# Mutating an antibody Fv against an ArsR family regulator

The target is an ArsR family transcriptional regulator from a Paracoccaceae bacterium.

Target sequence: MSRPETDHIARLSFAMGHPRRVALFDLLSARPETGNSLAALENASKIPRASLIYHLRRMESVGLVRRRAKGSSTELTLVRSALSPLKSAVASRACGTLSAGIQPPKLKVYT

Starting Fv, with the heavy (HC) and light (LC) chains each numbered sequentially: VH: EVQLVESGGNLVQPGGSLRLSCEVSGFTLSSYAMSWVRQAPGQGLEWLSIIIESGFSLYAESVKDRFTISRPDSKNTLYLQMNSLRAEDTGTYFCARVRYYDSSAMDVWGQGTTVTVSS VL: DIQMTQSPSSLSASVGDRVTITCQASQDISRYLNWYQQKPGKAPKLLIYGASSLQTGVSSKFSGSGSGTHFTLTISSLQPEDIATYYCQQDYDPKPSFGGGTKVEIK

Structure prediction before any mutation:
Amino acid sequence: MSRPETDHIARLSFAMGHPRRVALFDLLSARPETGNSLAALENASKIPRASLIYHLRRMESVGLVRRRAKGSSTELTLVRSALSPLKSAVASRACGTLSAGIQPPKLKVYT
Amino acid sequence: EVQLVESGGNLVQPGGSLRLSCEVSGFTLSSYAMSWVRQAPGQGLEWLSIIIESGFSLYAESVKDRFTISRPDSKNTLYLQMNSLRAEDTGTYFCARVRYYDSSAMDVWGQGTTVTVSS
Amino acid sequence: DIQMTQSPSSLSASVGDRVTITCQASQDISRYLNWYQQKPGKAPKLLIYGASSLQTGVSSKFSGSGSGTHFTLTISSLQPEDIATYYCQQDYDPKPSFGGGTKVEIK
């Protein structure tokens, strides 16, 4: 696995590696297609607004959360496919072998 | 060989402005969150501001609307613009790198630059 | 905002003593607590992160424990080079905050 891929997996892990961000992931998972307003997330999570924005920006930086304009407000949606590299990395290491039907990209990058 | 070197500390009058710089080496600045922390003479540490990888910034209430943290893309330098300076802003200013793997601790610090706000 | 209360504010101990410093958070911060050492005239140095994890290159004489609201830093055998002020700091919230510091001296 190349250094850029290892760094990306580490950033994905860090983006999920906080109780507040796990809770936000779960809240966003409940409404993947319709999105959530910042106000709705603040109310549901009980995280103060400035801290909530920080956590969402952490998740956005690795592509896990997307922001979209909707009129005068902003919708936040989960991009679950952004976790695929982490899922593959964990599966291959937890079992000591590759998961059936999932091939880790570039585990043997020799050029 | 990760290094952070602050500069720009000076003597300024109340109400004045000052721009602090933090030059980094040994790592990619845009890949880490960075913070400014200050210490008044004989006092404890006070966190001031953080900028994360995306460019989003947070500030302590004591400096909100007066200080601006920035990290221009073309430079290996973190900045702190300080406006409307007050006597209580006197102190040593440190830049610090925030870890990003398993904590948000400040794992590398500069040696600091001294700001004195006095008539 | 999360307030960090550190005690004692200062202490003196003999060379070889086991020293314990405490830190209390105003709310549950899980294990999101870091410890720093600052020697006179120097920048702070990270010792412990995540309540109990030793930073690379830091002596194992330092250990941290606790979770929730109560945390401790222990120096197993105090030596002259350990004269410093020690700070706890929460990073549970994106706006971190420091304890007031504990100044450690040798008798």
């Amino acid at each position: 696995m190349s250094r850029p891929e290892t760094d990306h997996i580490a950033r994905l892990s860090f983006a999920m590696g906080h109780p507040r961000r796990v809770a936000l992931f779960d809240l966003l998972s409940a409404r993947p297609e319709t999105g959530n307003s910042l106000a709705a997330l603040e109310n549901a999570s009980k995280i103060p607004r400035a801290s909530l924005i920080y956590h969402l920006r952490r998740m956005e930086s690795v592509g896990l959360v997307r922001r979209r304009a909707k009129g005068s407000s902003t919708e936040l949606t989960l991009v679950r496919s952004a976790l695929s590299p982490l899922k593959s990395a964990v599966a291959s290491r937890a079992c000591g072998t590759l998961s059936a039907g999932i091939q880790p990209p570039k585990l043997k990058v020799y050029t | 060989e990760v290094q952070l070197v602050e500069s720009g500390g000076n003597l300024v009058q109340p109400g004045g402005s000052l721009r602090l710089s933090c030059e980094v080496s040994g790592f990619t600045l845009s890949s880490y969150a960075m913070s400014w922390v200050r210490q008044a003479p004989g006092q404890g540490l006070e966190w001031l501001s953080i900028i994360i990888e995306s460019g989003f910034s947070l500030y302590a209430e004591s400096v909100k609307d007066r200080f601006t943290i920035s990290r221009p893309d073309s430079k290996n330098t973190l900045y702190l613009q300080m406006n409307s300076l007050r006597a209580e802003d006197t102190g040593t200013y440190f830049c610090a790198r925030v870890r990003y793997y398993d904590s948000s601790a400040m794992d590398v610090w500069g040696q600091g630059t001294t700001v004195t706000v006095s008539s | 905002d999360i307030q960090m209360t550190q005690s004692p504010s200062s202490l003196s101990a003999s060379v070889g003593d086991r020293v314990t410093i405490t830190c209390q958070a105003s709310q549950d911060i899980s294990r999101y607590l870091n410890w720093y050492q600052q020697k006179p005239g120097k920048a702070p140095k990270l010792l412990i992160y995540g309540a109990s994890s030793l930073q690379t290159g830091v002596s194992s004489k330092f250990s941290g424990s606790g979770s929730g609201t109560h945390f401790t830093l222990t120096i197993s055998s105090l030596q002259p080079e350990d004269i410093a002020t020690y700070y706890c700091q929460q990073d549970y919230d994106p706006k971190p905050s420091f304890g007031g510091g504990t100044k450690v001296e040798i008798k």

All structures and effects on binding here are computed rather than measured, and may be mistaken.

## 1. LC Y32T

LC Y32, in CDR-L1, hydrogen-bonds to the backbone of target G17 and rests against H18 and P19. With threonine in its place, the mutant scores below the starting design, which remains the baseline. No reliable pose emerges, but threonine is probably too short to reach the backbone or cover the surface that the ring does.

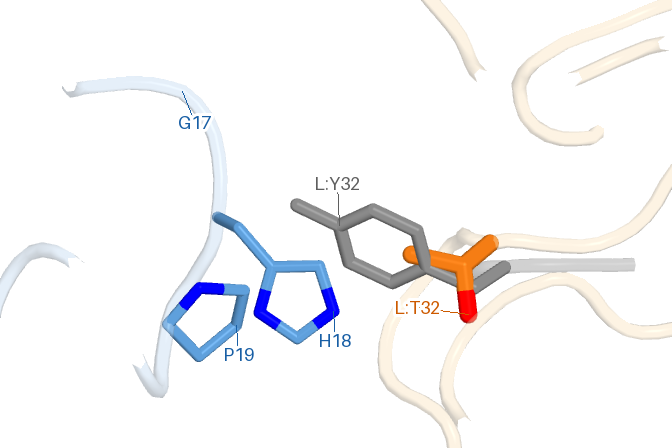
LC Y32T beside target G17, H18 and P19, with the old side chain in gray, the new one in orange and target residues in blue. These views use one predicted model apiece and draw its polar contacts as dashes; the text goes by what most predictions agree on, which may be fewer bonds.

## 2. HC I52F

Phenylalanine replaces HC I52, a CDR-H2 residue lying against Y54 and R57 on a target helix. The mutation is predicted to impair binding severely and is dropped. The mutant cannot be placed with confidence. A rigid ring may not fit a space suited to a compact, branched side chain.

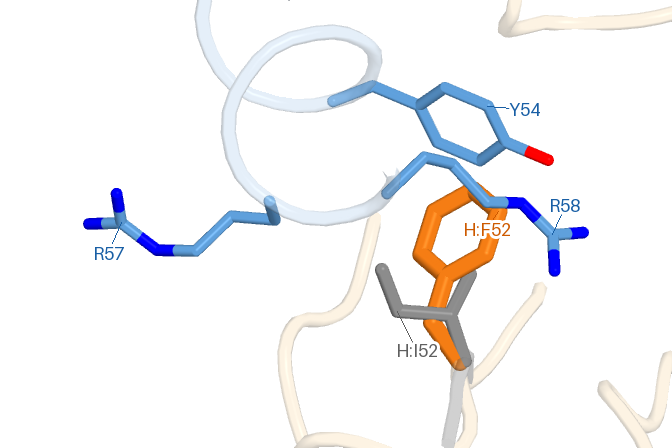
HC I52F laid onto the baseline pose, with target Y54, R57 and R58.

## 3. HC L58Y

HC L58, also in CDR-H2, contacts target A50 and Y54. Changing it to tyrosine gives a mutant that scores far below the baseline, so leucine stays. The resulting pose is uncertain, though the longer side chain could crowd the helix or bury its hydroxyl without a partner.

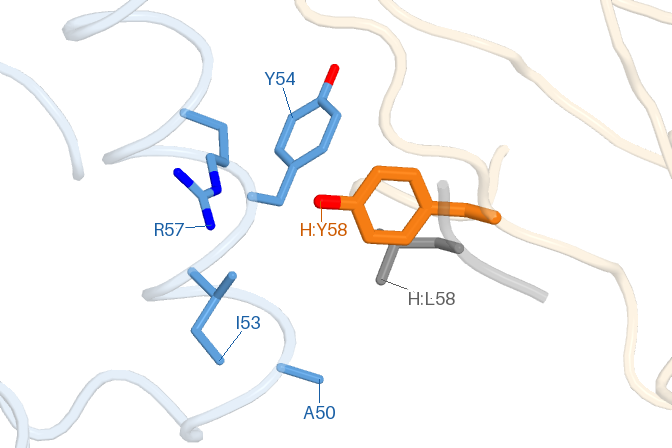
HC L58Y with target A50, I53, Y54 and R57.

## 4. HC I52P

HC I52, the neighbor of target Y54 and R57, now becomes proline. This is predicted to diminish binding greatly, and the baseline stands. There is no dependable pose to inspect. Proline removes a backbone NH and may distort CDR-H2. Together with the phenylalanine result, this suggests that the position needs isoleucine's shape as well as its nonpolar character.

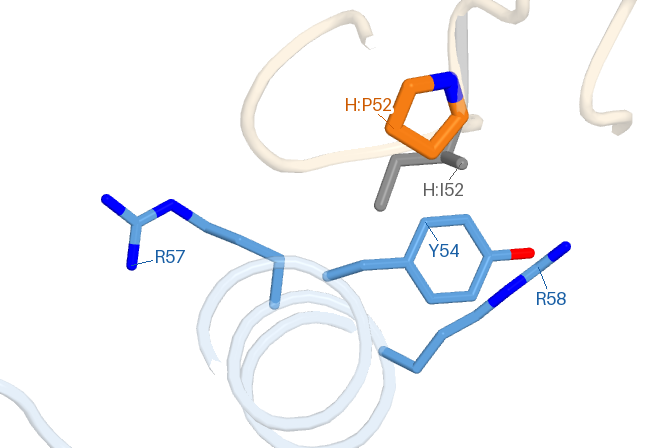
HC I52P superimposed on the baseline pose, near target Y54, R57 and R58.

## 5. HC S104E

In CDR-H3, HC S104 only grazes target F14, Y54 and R58. When it becomes glutamate, the modelled interface improves, and this mutant is the new baseline.

HC E104 lies against target F14 and Y54, hydrogen-bonds to Y54 and forms a salt bridge with R58. HC I50 also comes into contact with target Y54. The likely advantage is reach: glutamate's methylene groups meet the aromatic rings while its carboxylate finds a hydrogen-bond donor and a positive charge.

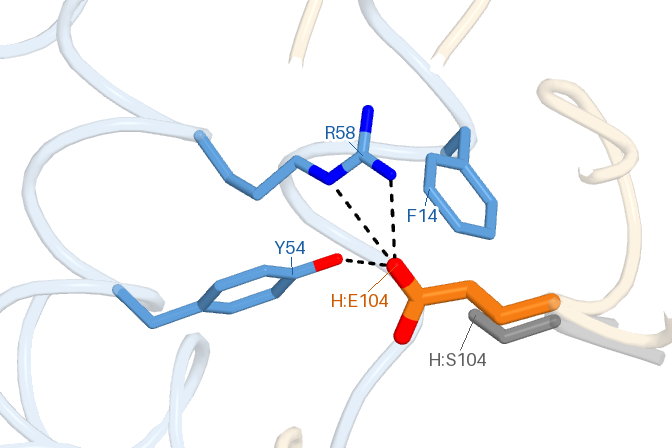
HC S104E among target F14, Y54 and R58.

## 6. LC Y92F

LC Y92, in CDR-L3, touches target H18 and R20 and hydrogen-bonds to H18 through its own backbone. The phenylalanine mutant scores about level with the baseline and is not adopted. The same contacts persist, presumably because none depends on the missing hydroxyl.

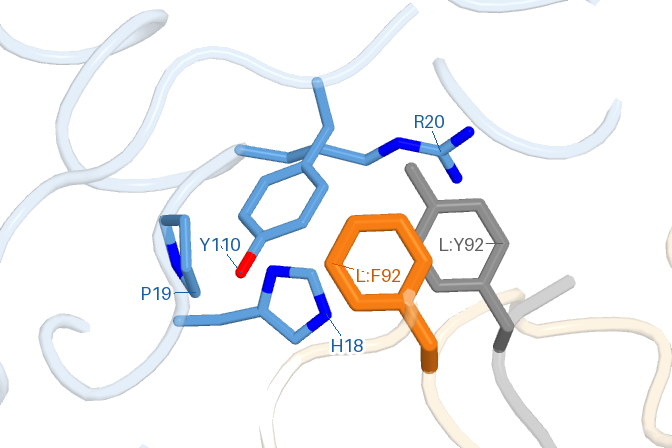
LC Y92F with target H18, P19, R20 and Y110.

## 7. HC A33S, LC S30Y and LC P96Q

This mutant puts serine at HC A33 in CDR-H1, tyrosine at LC S30 in CDR-L1 and glutamine at LC P96 in CDR-L3. The alanine merely brushes target R58, and neither of the old LC residues has a lasting target contact. Together the mutations are predicted to boost binding, and all three enter the baseline.

HC S33 hydrogen-bonds to target R58 and LC Y30 settles against target P19, while LC Q96 finds no steady partner on the target. HC I52 gains contact with target R58 and LC Y92 with target P19, although LC P94 loses target H55. The new hydrogen bond and the pairing of an aromatic ring with proline are both plausible contributors, but no mutation can be credited alone.

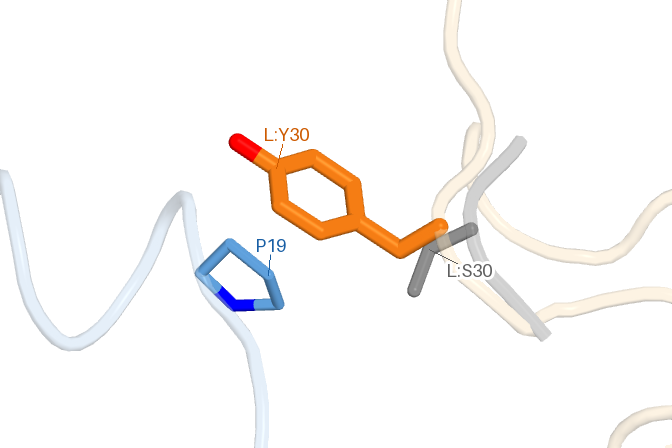
LC S30Y beside target P19.

## 8. HC Y101F

HC Y101, in CDR-H3, hydrogen-bonds to target D7 and lies along D7, A10 and R11. Substituting phenylalanine leaves predicted binding essentially unchanged, and tyrosine is retained. The new ring keeps only the contact with target A10. The contacts do not explain why these losses cost so little.

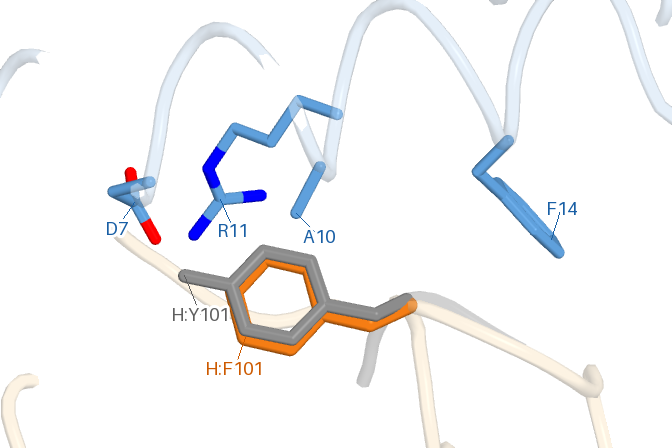
HC Y101F with target D7, A10, R11 and F14.

## 9. HC Y100E

Next door in CDR-H3, HC Y100 hydrogen-bonds to target D7 and R11 and leans on R11. Its replacement by glutamate is predicted to improve binding, and the mutant becomes the baseline.

HC E100 forms a salt bridge with target R11 but also sits near the negative charge of D7. Attraction to the arginine apparently outweighs both that repulsion and the loss of the tyrosine's contacts.

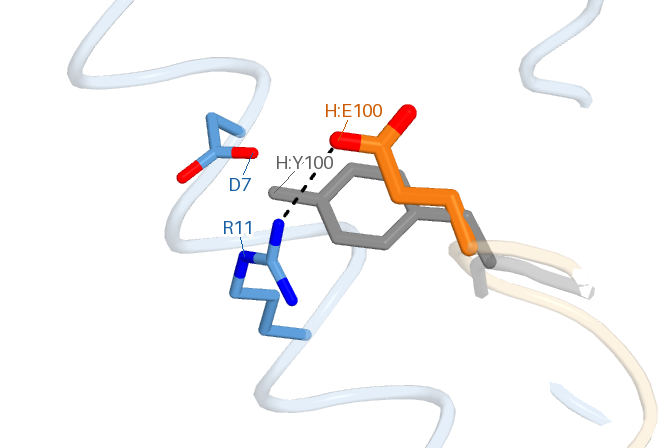
HC Y100E near target D7 and R11.

## 10. LC P94K

Lysine replaces LC P94, which fits against target S51 and Y54 from CDR-L3. The mutant scores far below the baseline and is discarded. Its pose is unreliable, so any explanation is tentative. Losing proline may loosen the loop, and a long cationic side chain may be unwelcome on this arginine-rich surface.

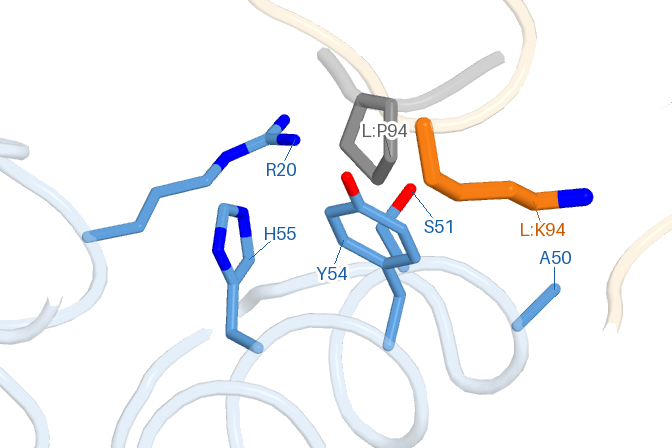
LC P94K with target R20, A50, S51, Y54 and H55.

## 11. HC I50R, HC E100S and LC D93E

HC I50, which touches target Y54 from CDR-H2, becomes arginine. HC E100, paired with target R11, becomes serine. LC D93 in CDR-L3, which forms a salt bridge with target R20 and a hydrogen bond with S51, becomes glutamate. The modelled interface deteriorates, and none of these mutations is kept.

HC R50 still touches target Y54 but brings positive charge close to R58. HC S100 loses the salt bridge and scarcely reaches target R11, whereas LC E93 preserves the aspartate's interactions. HC L58 also parts from target A50 and Y54. The HC charge changes seem the likeliest causes, though neither is tested alone against this baseline.

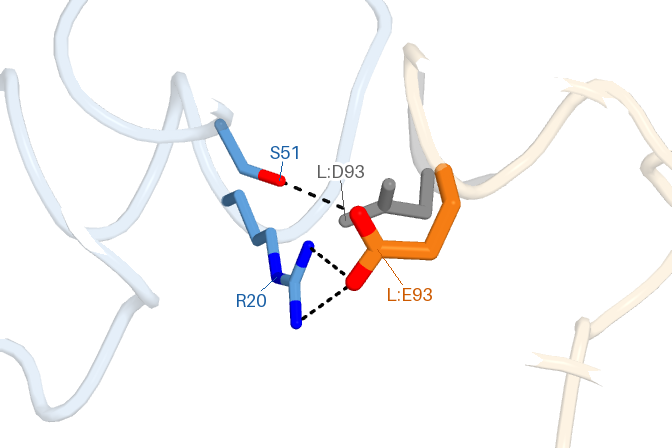
LC D93E beside target R20 and S51.

## 12. LC Y30F

LC Y30 rests on target P19. With phenylalanine here, the modelled interface holds about steady, and the baseline keeps tyrosine. The contact survives, suggesting that it relies on the ring and has little need of the hydroxyl.

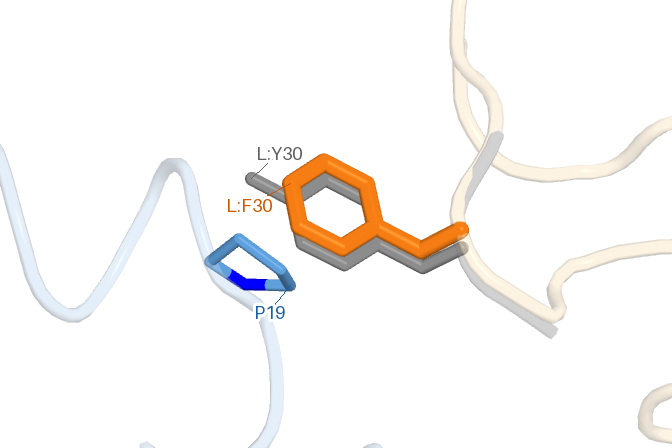
LC Y30F next to target P19.

## 13. HC I50Y, HC I52W and LC T56Q

Tyrosine replaces HC I50, which contacts target Y54, and tryptophan replaces HC I52, which contacts target Y54, R57 and R58. LC T56, a CDR-L2 residue with no consistent target contact, becomes glutamine. The combination is predicted to diminish binding sharply and is set aside.

Both aromatic residues keep their predecessors' partners, and LC Q56 remains unengaged. HC Y101 gains a hydrogen bond to target R3. However, target R58 loses its hydrogen bond to HC S33 and its salt bridge to HC E53, and HC L58 loses target A50. Added bulk probably forces these neighbors apart. That would agree with HC I52F, although the individual effects cannot be separated here.

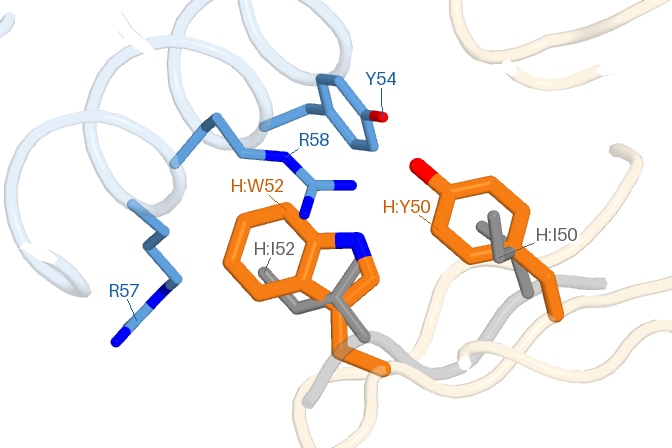
HC I52W and HC I50Y with target Y54, R57 and R58.

## 14. LC T56H

LC T56, which has no regular partner on the target, now changes alone to histidine. The mutant scores on a par with the baseline, so threonine stays. Histidine makes no lasting target contact either, which probably accounts for the neutral result.

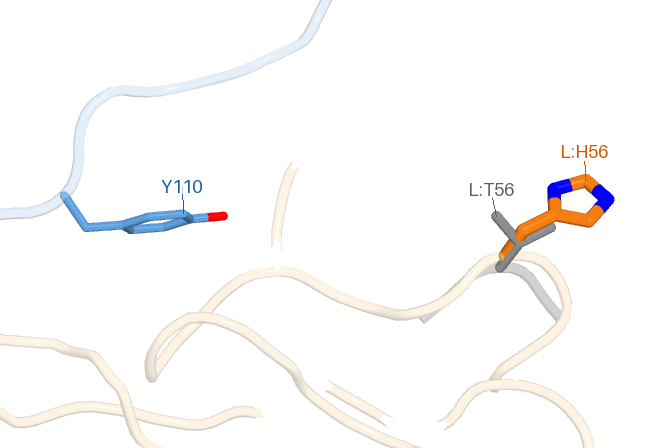
LC T56H with target Y110.

## 15. HC S31E, HC F56Q and HC S103I

HC S31 in CDR-H1, whose backbone hydrogen-bonds to target R11, becomes glutamate. HC F56 in CDR-H2, which covers target I53, Y54 and R57, becomes glutamine. HC S103 in CDR-H3, in glancing contact with target F14, becomes isoleucine. The modelled interface deteriorates severely, and the baseline is unchanged.

The Fv shifts on the target, leaving HC E31 without a stable contact. HC Q56 touches target Y54 and hydrogen-bonds to the backbone of A50, while HC I103 meets target Y54 and hydrogen-bonds to it through its own backbone. HC Y101 gains contact with target F14 and a backbone hydrogen bond to R58, and HC D102 forms a salt bridge with target R21.

In exchange, HC S33 loses its bond to target R58, and HC I52 separates from target R57 and R58. The new contacts evidently fail to make up for the original fit. Removing the HC F56 ring may prompt the shift, but either of the other mutations could contribute.

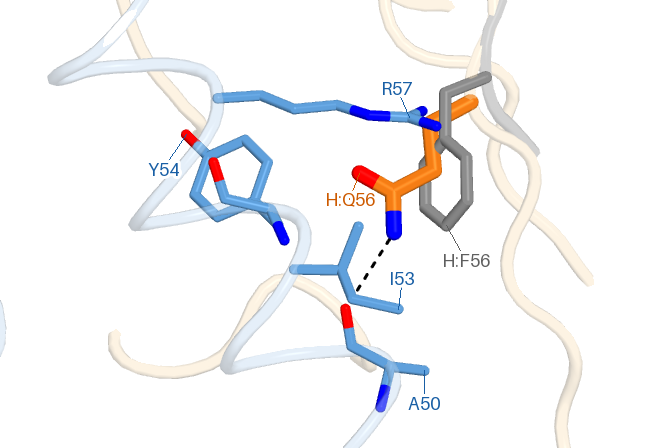
HC F56Q with target A50, I53, Y54 and R57, with the old binder laid onto the new pose.

## 16. HC F56Y

HC F56, lying across target I53, Y54 and R57, changes alone to tyrosine. Predicted binding is about the same, and phenylalanine is retained. The tyrosine keeps those contacts, and LC P94 regains target H55 without evident benefit. The site appears to accommodate a hydroxyl on the ring but gain little from it.

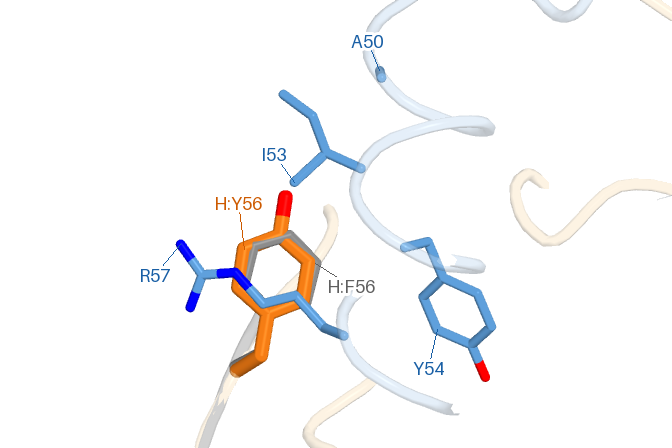
HC F56Y beside target A50, I53, Y54 and R57.

## The final design

The best design overall is mutant 9, which scores far above the starting Fv and has a confidently predicted interface. It carries HC A33S, HC Y100E, HC S104E, LC S30Y and LC P96Q.

Final sequence: VH: EVQLVESGGNLVQPGGSLRLSCEVSGFTLSSYSMSWVRQAPGQGLEWLSIIIESGFSLYAESVKDRFTISRPDSKNTLYLQMNSLRAEDTGTYFCARVREYDSEAMDVWGQGTTVTVSS VL: DIQMTQSPSSLSASVGDRVTITCQASQDIYRYLNWYQQKPGKAPKLLIYGASSLQTGVSSKFSGSGSGTHFTLTISSLQPEDIATYYCQQDYDPKQSFGGGTKVEIK

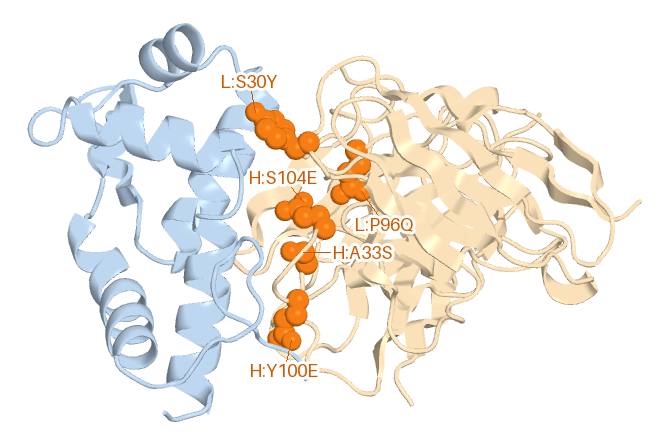
The whole final complex, with the target in pale blue, the binder in pale orange and side chains that differ from the start as orange spheres.

## What this target wants from a binder

The predictions favor acidic side chains that reach the target's arginines. HC E104 pairs with target R58, HC E100 with R11, HC E53 with both, and LC D93 with R20. The first two have the clearest support, since each is predicted to improve binding as a single mutation. A small polar residue, HC S33, adds a hydrogen bond to target R58.

Around target Y54, the models favor a close nonpolar fit: aliphatic side chains at HC I50, HC I52 and HC L58, proline at LC 94, and phenylalanine or tyrosine at HC 56. Target G17 to R20 is best served by aromatic residues, with tyrosine preferred to threonine at LC 32 and either tyrosine or phenylalanine acceptable at LC 30 and LC 92. The hydroxyl of HC Y101 appears dispensable, and histidine at LC 56 makes little difference.

The predictions argue against larger rings at HC 52 and HC 58, proline at HC 52 and lysine at LC 94. Less directly, the combined mutants warn against placing positive charge beside target R58, giving up the HC 100 salt bridge or removing the HC 56 ring. New contacts look most useful when they leave the fit around target Y54 and R58 intact.